The surface covered by this nanobody was largely helical. It offered a patch of nonpolar side chains, bordered by lysine and arginine, with a more polar loop to one side. The target was a DUF6538 domain-containing protein from Oceanospirillales, possibly just one domain of it. All structures and binding effects described here came from calculation rather than experiment.

Target sequence: MLHKLVQKHHPFVVLRGNTYYFRYALPLHLRKLGPTLPAEVKRSLSTDSFTEAVSMVGAKFPLIKLLRRCQDASVIQSLLGRLVDFSAQLKDWVDE

Starting nanobody: EVQLVESGGGLVQAGGSLRLSCVASGIIISSNIMAWYRQPPGNERDWVATILKSVTEYADSVKGRFTVSRDNAKNTLYLQMNSLEPEDTATYYCWDFNHQIWGQGTLVTVSS

Predicted starting complex, target first:
């Protein structure tokens, strides 16, 4: 019971063992735009911290909203590339 | 030298309009995913708008009032802000998702 009450839910954040992953399932209407489009994209966030995982995925929300408006498979592919790129952290602002 | 430089901020009365510019140098932004963010005084940076080619999306709080665009010949991103409200007061930042760089920001103050 307590485990279920503590289990956090956040869109696109999935726990696999001790590591959080970003997972985004492409809506059907987007997948239909091109045969090379994947059914989903998935990337390890390389963290066991839910708070850190949520922050990392939160930074991608503007890309997810933009992707929903796309009508061109090549544009979607470009967005998916940026969507799974966690090479830069959620930024502390360089000027602080 | 890779830079994004915002300009066009200032003091404006509620209901007024401003156009912000973000000039890119050292990179070409025409095919990049570009965005505007804003940081209200004492608060975190909030997403405002994103553009890739002709596709745009906006935060709910600015939809219908703000328009993001770009001029590829000038390597410049724009934010047209209409029907400004005091809650729009913030430092506005340009962001390039592809190169992951910020501009220095331009301050917009909306008085009632």
């Amino acid at each position: 019971m307590l485990h279920k009450l503590v289990q956090k839910h956040h869109p696109f954040v999935v726990l696999r063992g001790n590591t959080y992953y970003f997972r985004y399932a492409l809506p059907l209407h987007l997948r239909k735009l091109g045969p090379t489009l994947p059914a989903e994209v998935k990337r390890s966030l390389s963290t066991d911290s839910f708070t850190e995982a949520v922050s990392m995925v939160g930074a991608k929300f503007p890309l997810i909203k933009l992707l929903r408006r796309c009508q061109d498979a090549s544009v979607i592919q470009s967005l998916l590339g940026r969507l799974v790129d966690f090479s830069a952290q959620l930024k502390d602002w360089v000027d602080e | 030298e890779v830079q994004l430089v915002e300009s066009g901020g200032g003091l404006v009365q509620a209901g007024g309009s401003l156009r912000l510019s973000c000039v890119a140098s050292g990179i070409i932004i025409s095919s990049n995913i570009m965005a505007w963010y804003r940081q209200p005084p004492g608060n975190e940076r909030d997403w405002v708008a994103t553009i890739l080619k002709s596709v745009t999306e906006y935060a709910d709080s600015v939809k219908g009032r703000f328009t993001v665009s770009r001029d590829n010949a000038k390597n410049t991103l724009y934010l047209q802000m209409n029907s400004l409200e005091p809650e729009d007061t913030a430092t506005y930042y340009c962001w390039d998702f592809n190169h992951q760089i910020w501009g220095q920001g331009t301050l917009v103050t909306v008085s009632s």

Numbering is sequential along each chain, without an antibody scheme. At the start, the binder's Ile33 in CDR1 and Phe97 in CDR3 shared the target's Leu63. CDR2 ran along the target's Lys65, Leu66 and Arg69, framework Trp47 rested on its Pro62 and Lys65, and CDR3 reached its Asp85 loop. Each step made substitutions in the binder and was compared with the incumbent, the best design so far.

Step 1 combined Val55Lys, Phe97Leu and Gln100Lys, and predicted binding was much weaker. The variant had no reliable pose, so its contacts were unknown. The binder's Val55 had nestled against target Leu66, Arg69 and Cys70, where lysine might meet repulsion, and leucine would remove the ring that covered target Pro62 and Leu63. The starting design remained the incumbent.

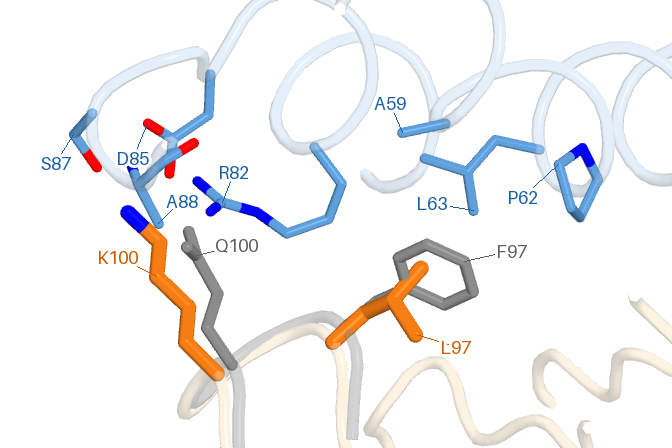
Phe97Leu and Gln100Lys near target Pro62, Leu63 and Asp85, with old side chains gray, new ones orange and target residues blue. Here and below, any dashes link polar atoms that lie close in one sampled model; the text follows the consensus of the predictions, so the two can differ.

In step 2, Thr56Ser with Glu57Lys was predicted to weaken binding greatly, and no dependable pose emerged. The binder's Thr56 had hydrogen-bonded to target Arg69 through its backbone, which serine could also do. Glu57 had lain against target Lys65, Leu66 and Arg69, so reversing its charge between basic neighbors was the likelier problem.

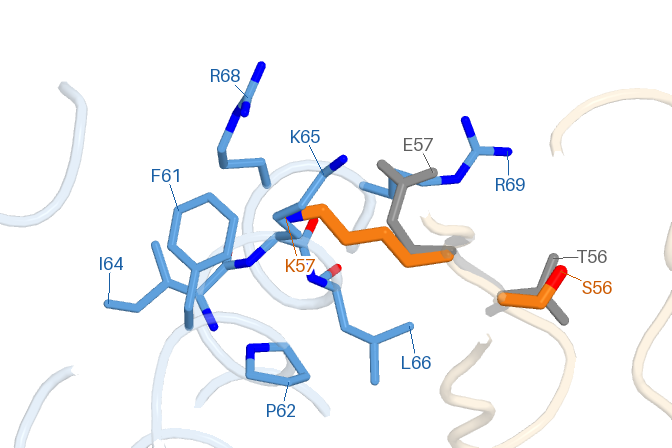
Glu57Lys and Thr56Ser beside target Lys65, Leu66 and Arg69.

Thr50Val, Val55Ala and Phe97Val, in step 3, were inferior by the score. The binder's Val50 still met target Leu66, but Ala55 gave up Leu66, Arg69 and Cys70 and only grazed Asp72 and Val75. Val97 touched target Leu63 and Arg82 but no longer Pro62. The binder shifted, its Tyr37 taking up target Pro62 as Trp47 came away. The smaller side chains probably filled the original site too poorly.

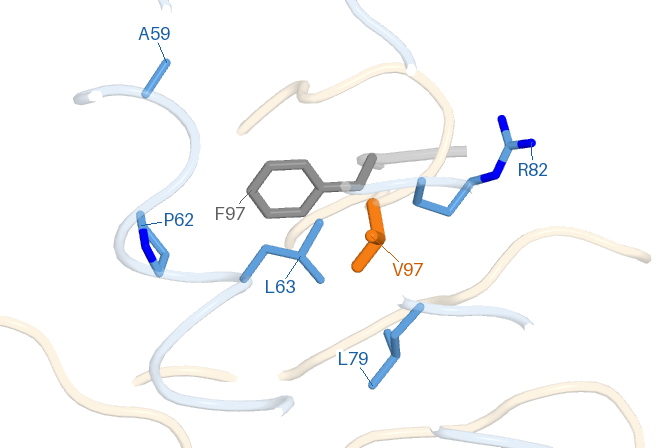
Phe97Val with target Pro62, Leu63 and Arg82.

Step 4 tried Ile33Leu, Lys53Leu and Phe97Met, with a strongly negative predicted effect and no settled pose. The binder's Lys53 had hardly reached target Val75, whereas Ile33 had sat against Leu63, Leu79 and Arg82. The replacements for Ile33 and Phe97 were both still nonpolar, suggesting that shape mattered around target Leu63.

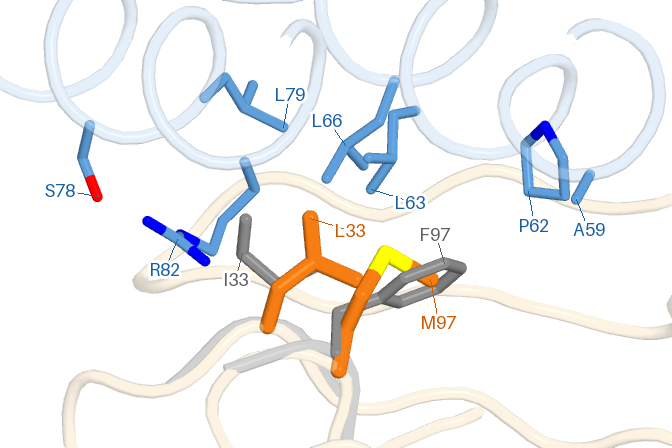
Ile33Leu and Phe97Met around target Leu63, Leu79 and Arg82.

With Glu57Asp and Phe97Leu, step 5 was predicted to bind far more weakly and could not be placed reliably. Aspartate kept the negative charge near target Lys65 and Arg69, with less reach. Leucine again removed the ring from target Pro62 and Leu63. The pairing left the cause open.

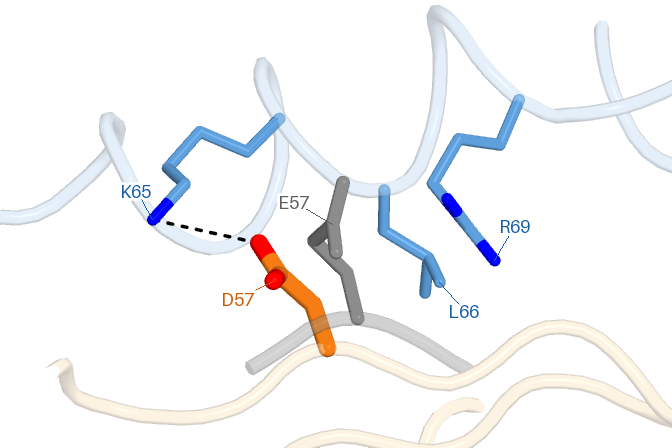
Glu57Asp next to target Lys65, Leu66 and Arg69.

Step 6 introduced Glu57Tyr and Phe97Trp, and predicted binding was again much weaker, with the pose uncertain. Tyrosine removed an acid from the target's basic edge, while tryptophan may have been too large for the space beside target Leu63. Keeping binder position 97 aromatic did not rescue this pair.

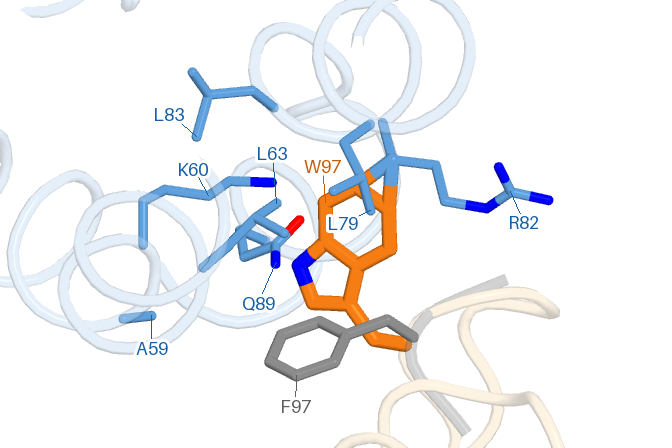
Phe97Trp near target Ala59, Leu63 and Arg82.

Thr50Leu, Glu57Trp and Tyr58Trp, in step 7, were far inferior by the score and yielded no trustworthy pose. The binder's Thr50 had touched target Leu66, and Tyr58 had hydrogen-bonded through its backbone to target Lys65. Enlarging all three CDR2 residues may have crowded that helix, and the acid at position 57 was lost too.

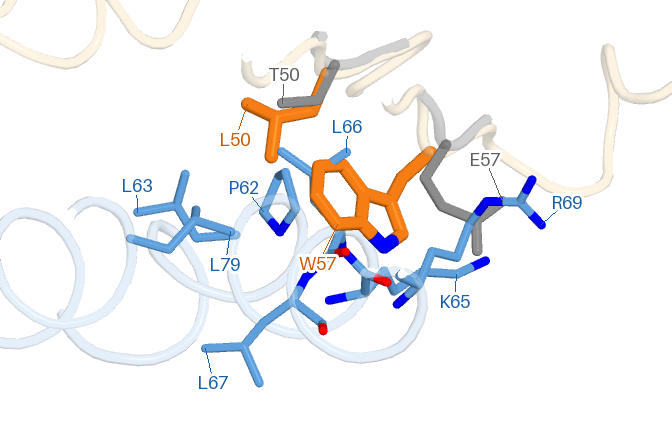
Glu57Trp and Thr50Leu along target Lys65, Leu66 and Arg69.

For step 8, Ile33Trp, Thr56Leu and Asn98Asp had a large negative predicted effect. The binder's Asn98 had leaned on target Arg82, so aspartate looked electrostatically reasonable, but no clear pose was available to show a pairing. Tryptophan may have overfilled the site between target Leu63 and Leu79.

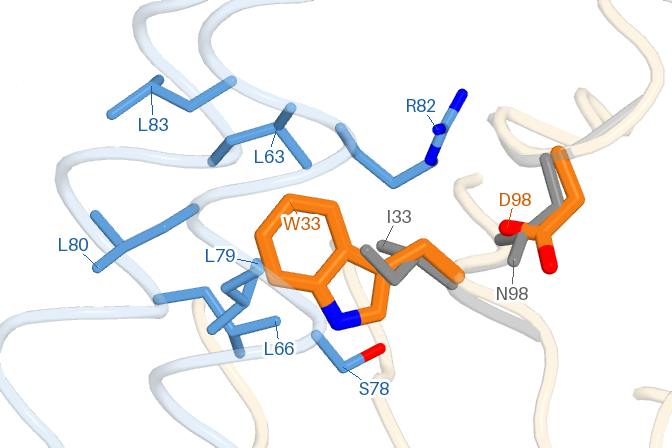
Ile33Trp and Asn98Asp facing target Leu63, Leu79 and Arg82.

Step 9 paired Ile33Thr with Thr50Met and was predicted to weaken binding sharply, leaving the binder's placement unresolved. Threonine kept isoleucine's branching but would bring a hydroxyl to target Leu63 and Leu79. Methionine needed more room beside target Leu66. Either could have disturbed the nonpolar fit.

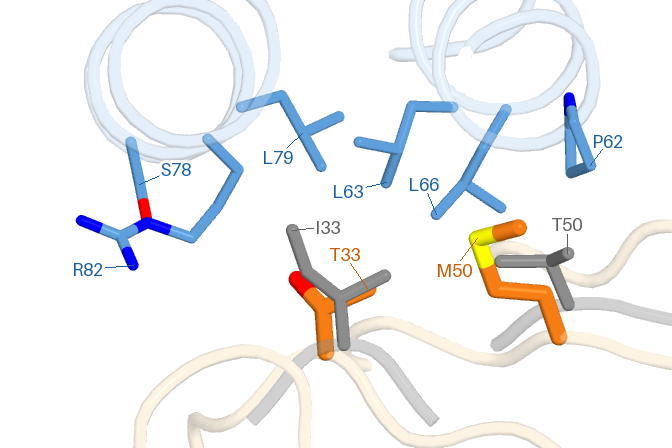
Ile33Thr and Thr50Met near target Leu63, Leu66 and Leu79.

Leu52Ile, Lys53Arg and Tyr58Asp made up step 10, whose predicted binding was far weaker, without a credible pose. The binder's Leu52 had rested on target Val75 and Leu79, a fit that different branching might spoil. Aspartate also removed a large ring from CDR2. The old contacts did not single out a cause.

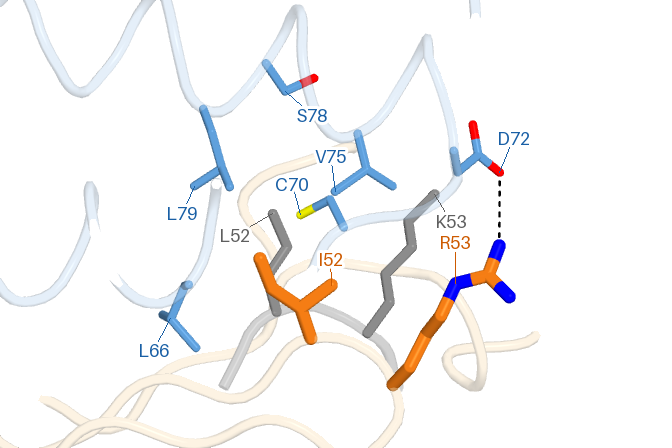
Leu52Ile and Lys53Arg by target Asp72, Val75 and Leu79.

Step 11, with Ile33Arg, Val55Phe and Tyr58Lys, was predicted to bind much more weakly and also lacked a convincing pose. The new arginine and lysine would bring positive charge toward target Arg82 and Lys65, respectively. Phenylalanine may also have been too bulky beside target Leu66 and Cys70.

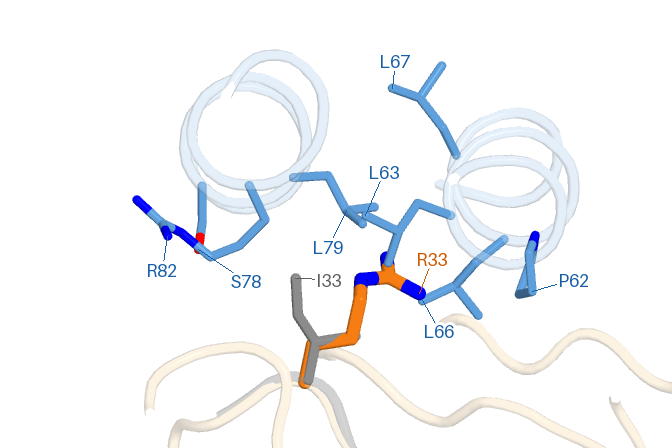
Ile33Arg with target Leu63, Leu79 and Arg82.

Step 12 combined Ser31Thr, Thr56Ser and Gln100Lys, and predicted binding was stronger. Binder position 31 made no lasting contact before or after, and Ser56 preserved the backbone hydrogen bond to target Arg69. Gln100 had hydrogen-bonded to target Asp85 and touched Ala88. Lys100 instead formed a salt bridge with Asp85, hydrogen-bonded to the side chain and backbone of Ser87, and lay against Gln89.

A long, positive side chain suited this acidic, polar loop and probably explained the gain, though it was not tested alone. Gln100Lys and Thr56Ser had appeared in steps 1 and 2, which now pointed suspicion at their partners there. All three substitutions entered the new incumbent.

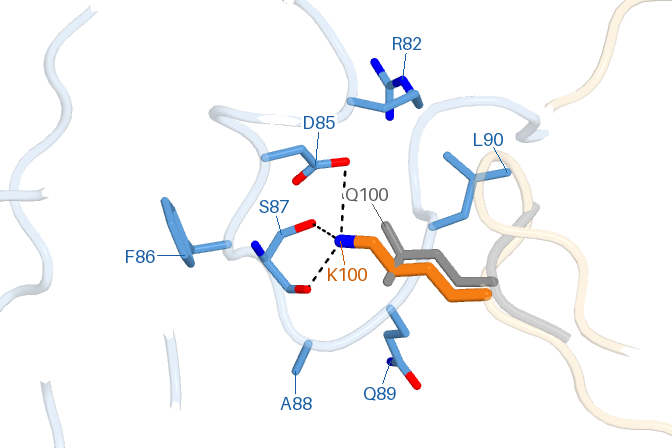
Gln100Lys at target Asp85, Ser87 and Gln89.

In step 13, Ile33Thr, Leu52Ile and Ser56Leu were far inferior by the score, with no pose firm enough to interpret. Each incoming residue had already appeared in a losing combination. Disturbing binder positions 33 and 52 together may have undermined their shared hold on target Leu79. The step 12 design stayed.

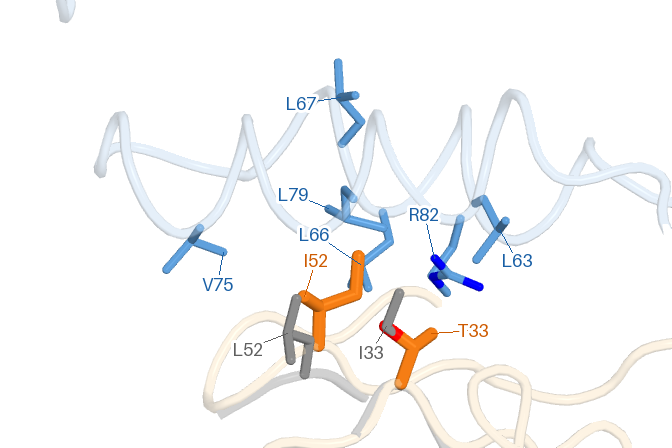
Leu52Ile and Ile33Thr around target Leu63, Val75 and Leu79.

Glu57Asp and His99Lys, in step 14, were predicted to strengthen binding. The binder's Asp57 lost glutamate's contact with target Leu66 but stayed against Arg69 and formed a salt bridge with Lys65, while framework Asp60 lost its own bridge to that lysine. Lys99 touched target Leu90 as histidine had, and Lys100 gained a hydrogen bond to the backbone of target Asp85.

The shorter acid may have placed its charge better, and its acceptance made Phe97Leu the likelier liability in step 5. Both substitutions were carried forward.

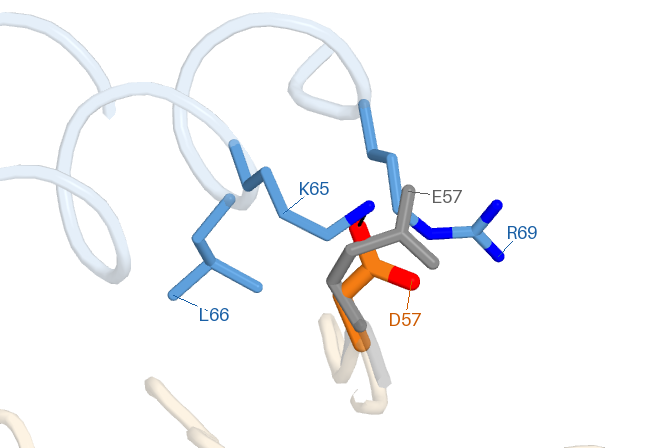
Glu57Asp among target Lys65, Leu66 and Arg69.

Step 15 brought Asn32His, Ile33Val and Lys99Thr, and the predicted effect was positive. Binder position 32 still had no persistent contact, and Val33 retained target Leu63, Leu79 and Arg82. At position 99, packing against target Leu90 gave way to a hydrogen bond between the two backbones. The binder's Lys53 also settled against target Val75, and Lys100 against Asp85 and Ser87.

Valine preserved isoleucine's nonpolar, beta-branched character, and threonine may have favored an extended backbone suited to pairing. The credit could not be divided, and all three joined the incumbent.

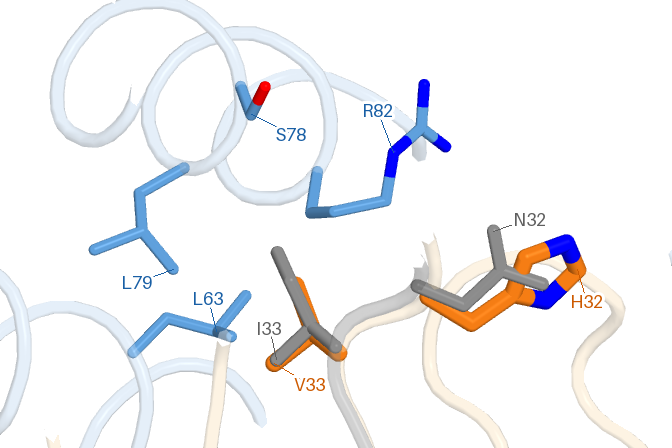
Ile33Val and Asn32His near target Leu63, Leu79 and Arg82.

With Met34Leu, Leu52Tyr and Lys100Tyr, step 16 was predicted to bind more weakly. Binder position 34 stayed out of steady contact. Tyr52 kept target Val75 and Leu79 and added a hydrogen bond to Ser78, but Tyr100 merely rested on Ala88, surrendering lysine's salt bridge and hydrogen bonds. The binder's Val33 also lost target Arg82, and Tyr58 its bond to target Lys65. The losses at the loop probably outweighed the new bond, and the incumbent stood.

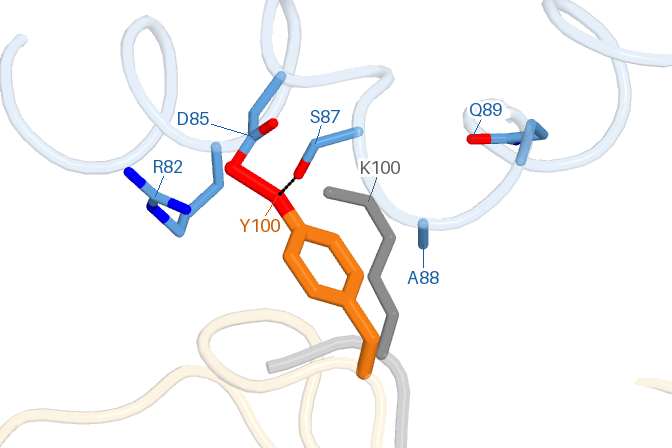
Lys100Tyr beside target Asp85, Ser87 and Ala88.

Step 17 tried Phe97His and Thr99Gly, for which predicted binding was much weaker. The binder's His97 kept target Leu63 but lost Pro62, and Gly99 no longer paired with Leu90. The pose moved, separating the binder's Val33 from target Leu63 and its Ile101 from target Gln89. A more polar ring and a more flexible backbone plausibly loosened CDR3 together.

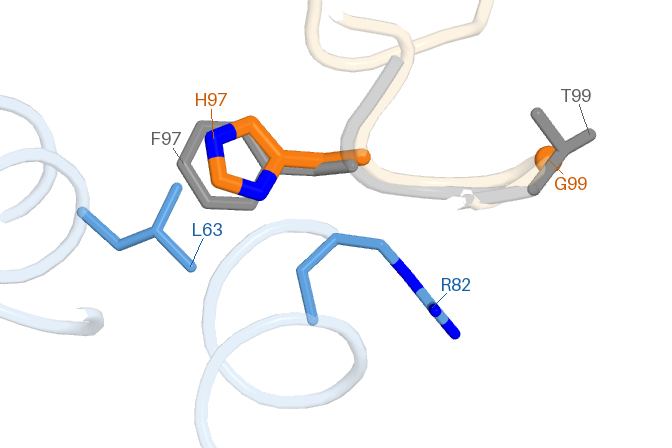
Phe97His and Thr99Gly with target Leu63 and Arg82.

Phe97His and Asn98Val, in step 18, were predicted to weaken binding severely, and no reliable pose was found. Histidine again offered a poorer chemical match to target Pro62 and Leu63, while valine removed the polar amide beside target Arg82. Their separate effects remained unknown.

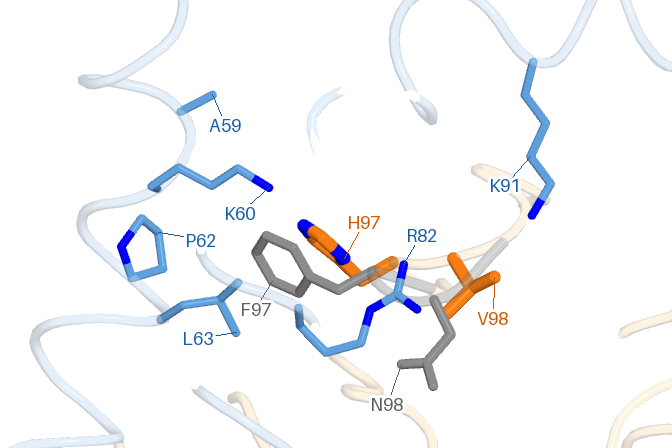
Phe97His and Asn98Val near target Pro62, Leu63 and Arg82.

Step 19 combined Ser56Asp and Asp57Tyr, with a strongly negative predicted effect and an undetermined pose. Tyrosine could not reproduce the salt bridge to target Lys65. An acid one position earlier, where the binder had used its backbone to engage target Arg69, apparently did not compensate.

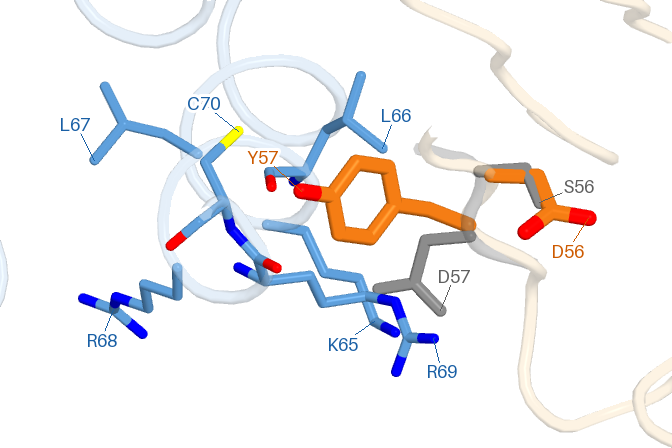
Asp57Tyr and Ser56Asp along target Lys65, Leu66 and Arg69.

The best design overall was that of step 15, with a confidently modelled interface and predicted binding far stronger than at the start. It carried Ser31Thr, Asn32His, Ile33Val, Thr56Ser, Glu57Asp, His99Thr and Gln100Lys.

Final nanobody: EVQLVESGGGLVQAGGSLRLSCVASGIIISTHVMAWYRQPPGNERDWVATILKSVSDYADSVKGRFTVSRDNAKNTLYLQMNSLEPEDTATYYCWDFNTKIWGQGTLVTVSS

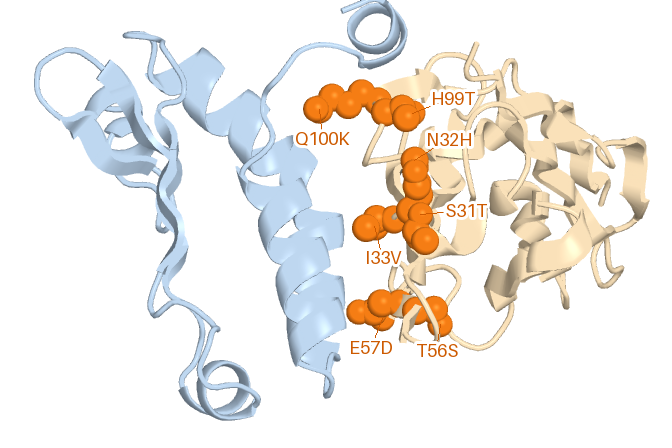
The whole final complex, target pale blue and binder pale orange, with side chains that differ from the start as orange spheres.

Because substitutions always came in groups, the preferences at single positions remained inferences. Over the target's nonpolar patch, the predictions favored a close fit: binder Val33 or Ile33 on Leu63 and Leu79, Phe97 on Pro62 and Leu63, Leu52 on Val75 and Leu79, and compact Thr50 and Val55 on Leu66, supported by framework Trp47. Every variant that replaced Phe97 lost.

At the edges, they favored complementary charge and backbone hydrogen bonds. The binder did best with an acid at position 57 facing target Lys65, lysine at 100 facing target Asp85 and Ser87, and threonine at 99 pairing with the backbone of target Leu90. Small polar Ser56 and aromatic Tyr58 held target Arg69 and Lys65 through their backbones. The changes to avoid, on these predictions, were added bulk or polarity at binder position 33, larger side chains crowding target Leu66, new positive charge near target Lys65, Arg69 or Arg82, and aromatic rings in place of the charges at binder positions 57 and 100.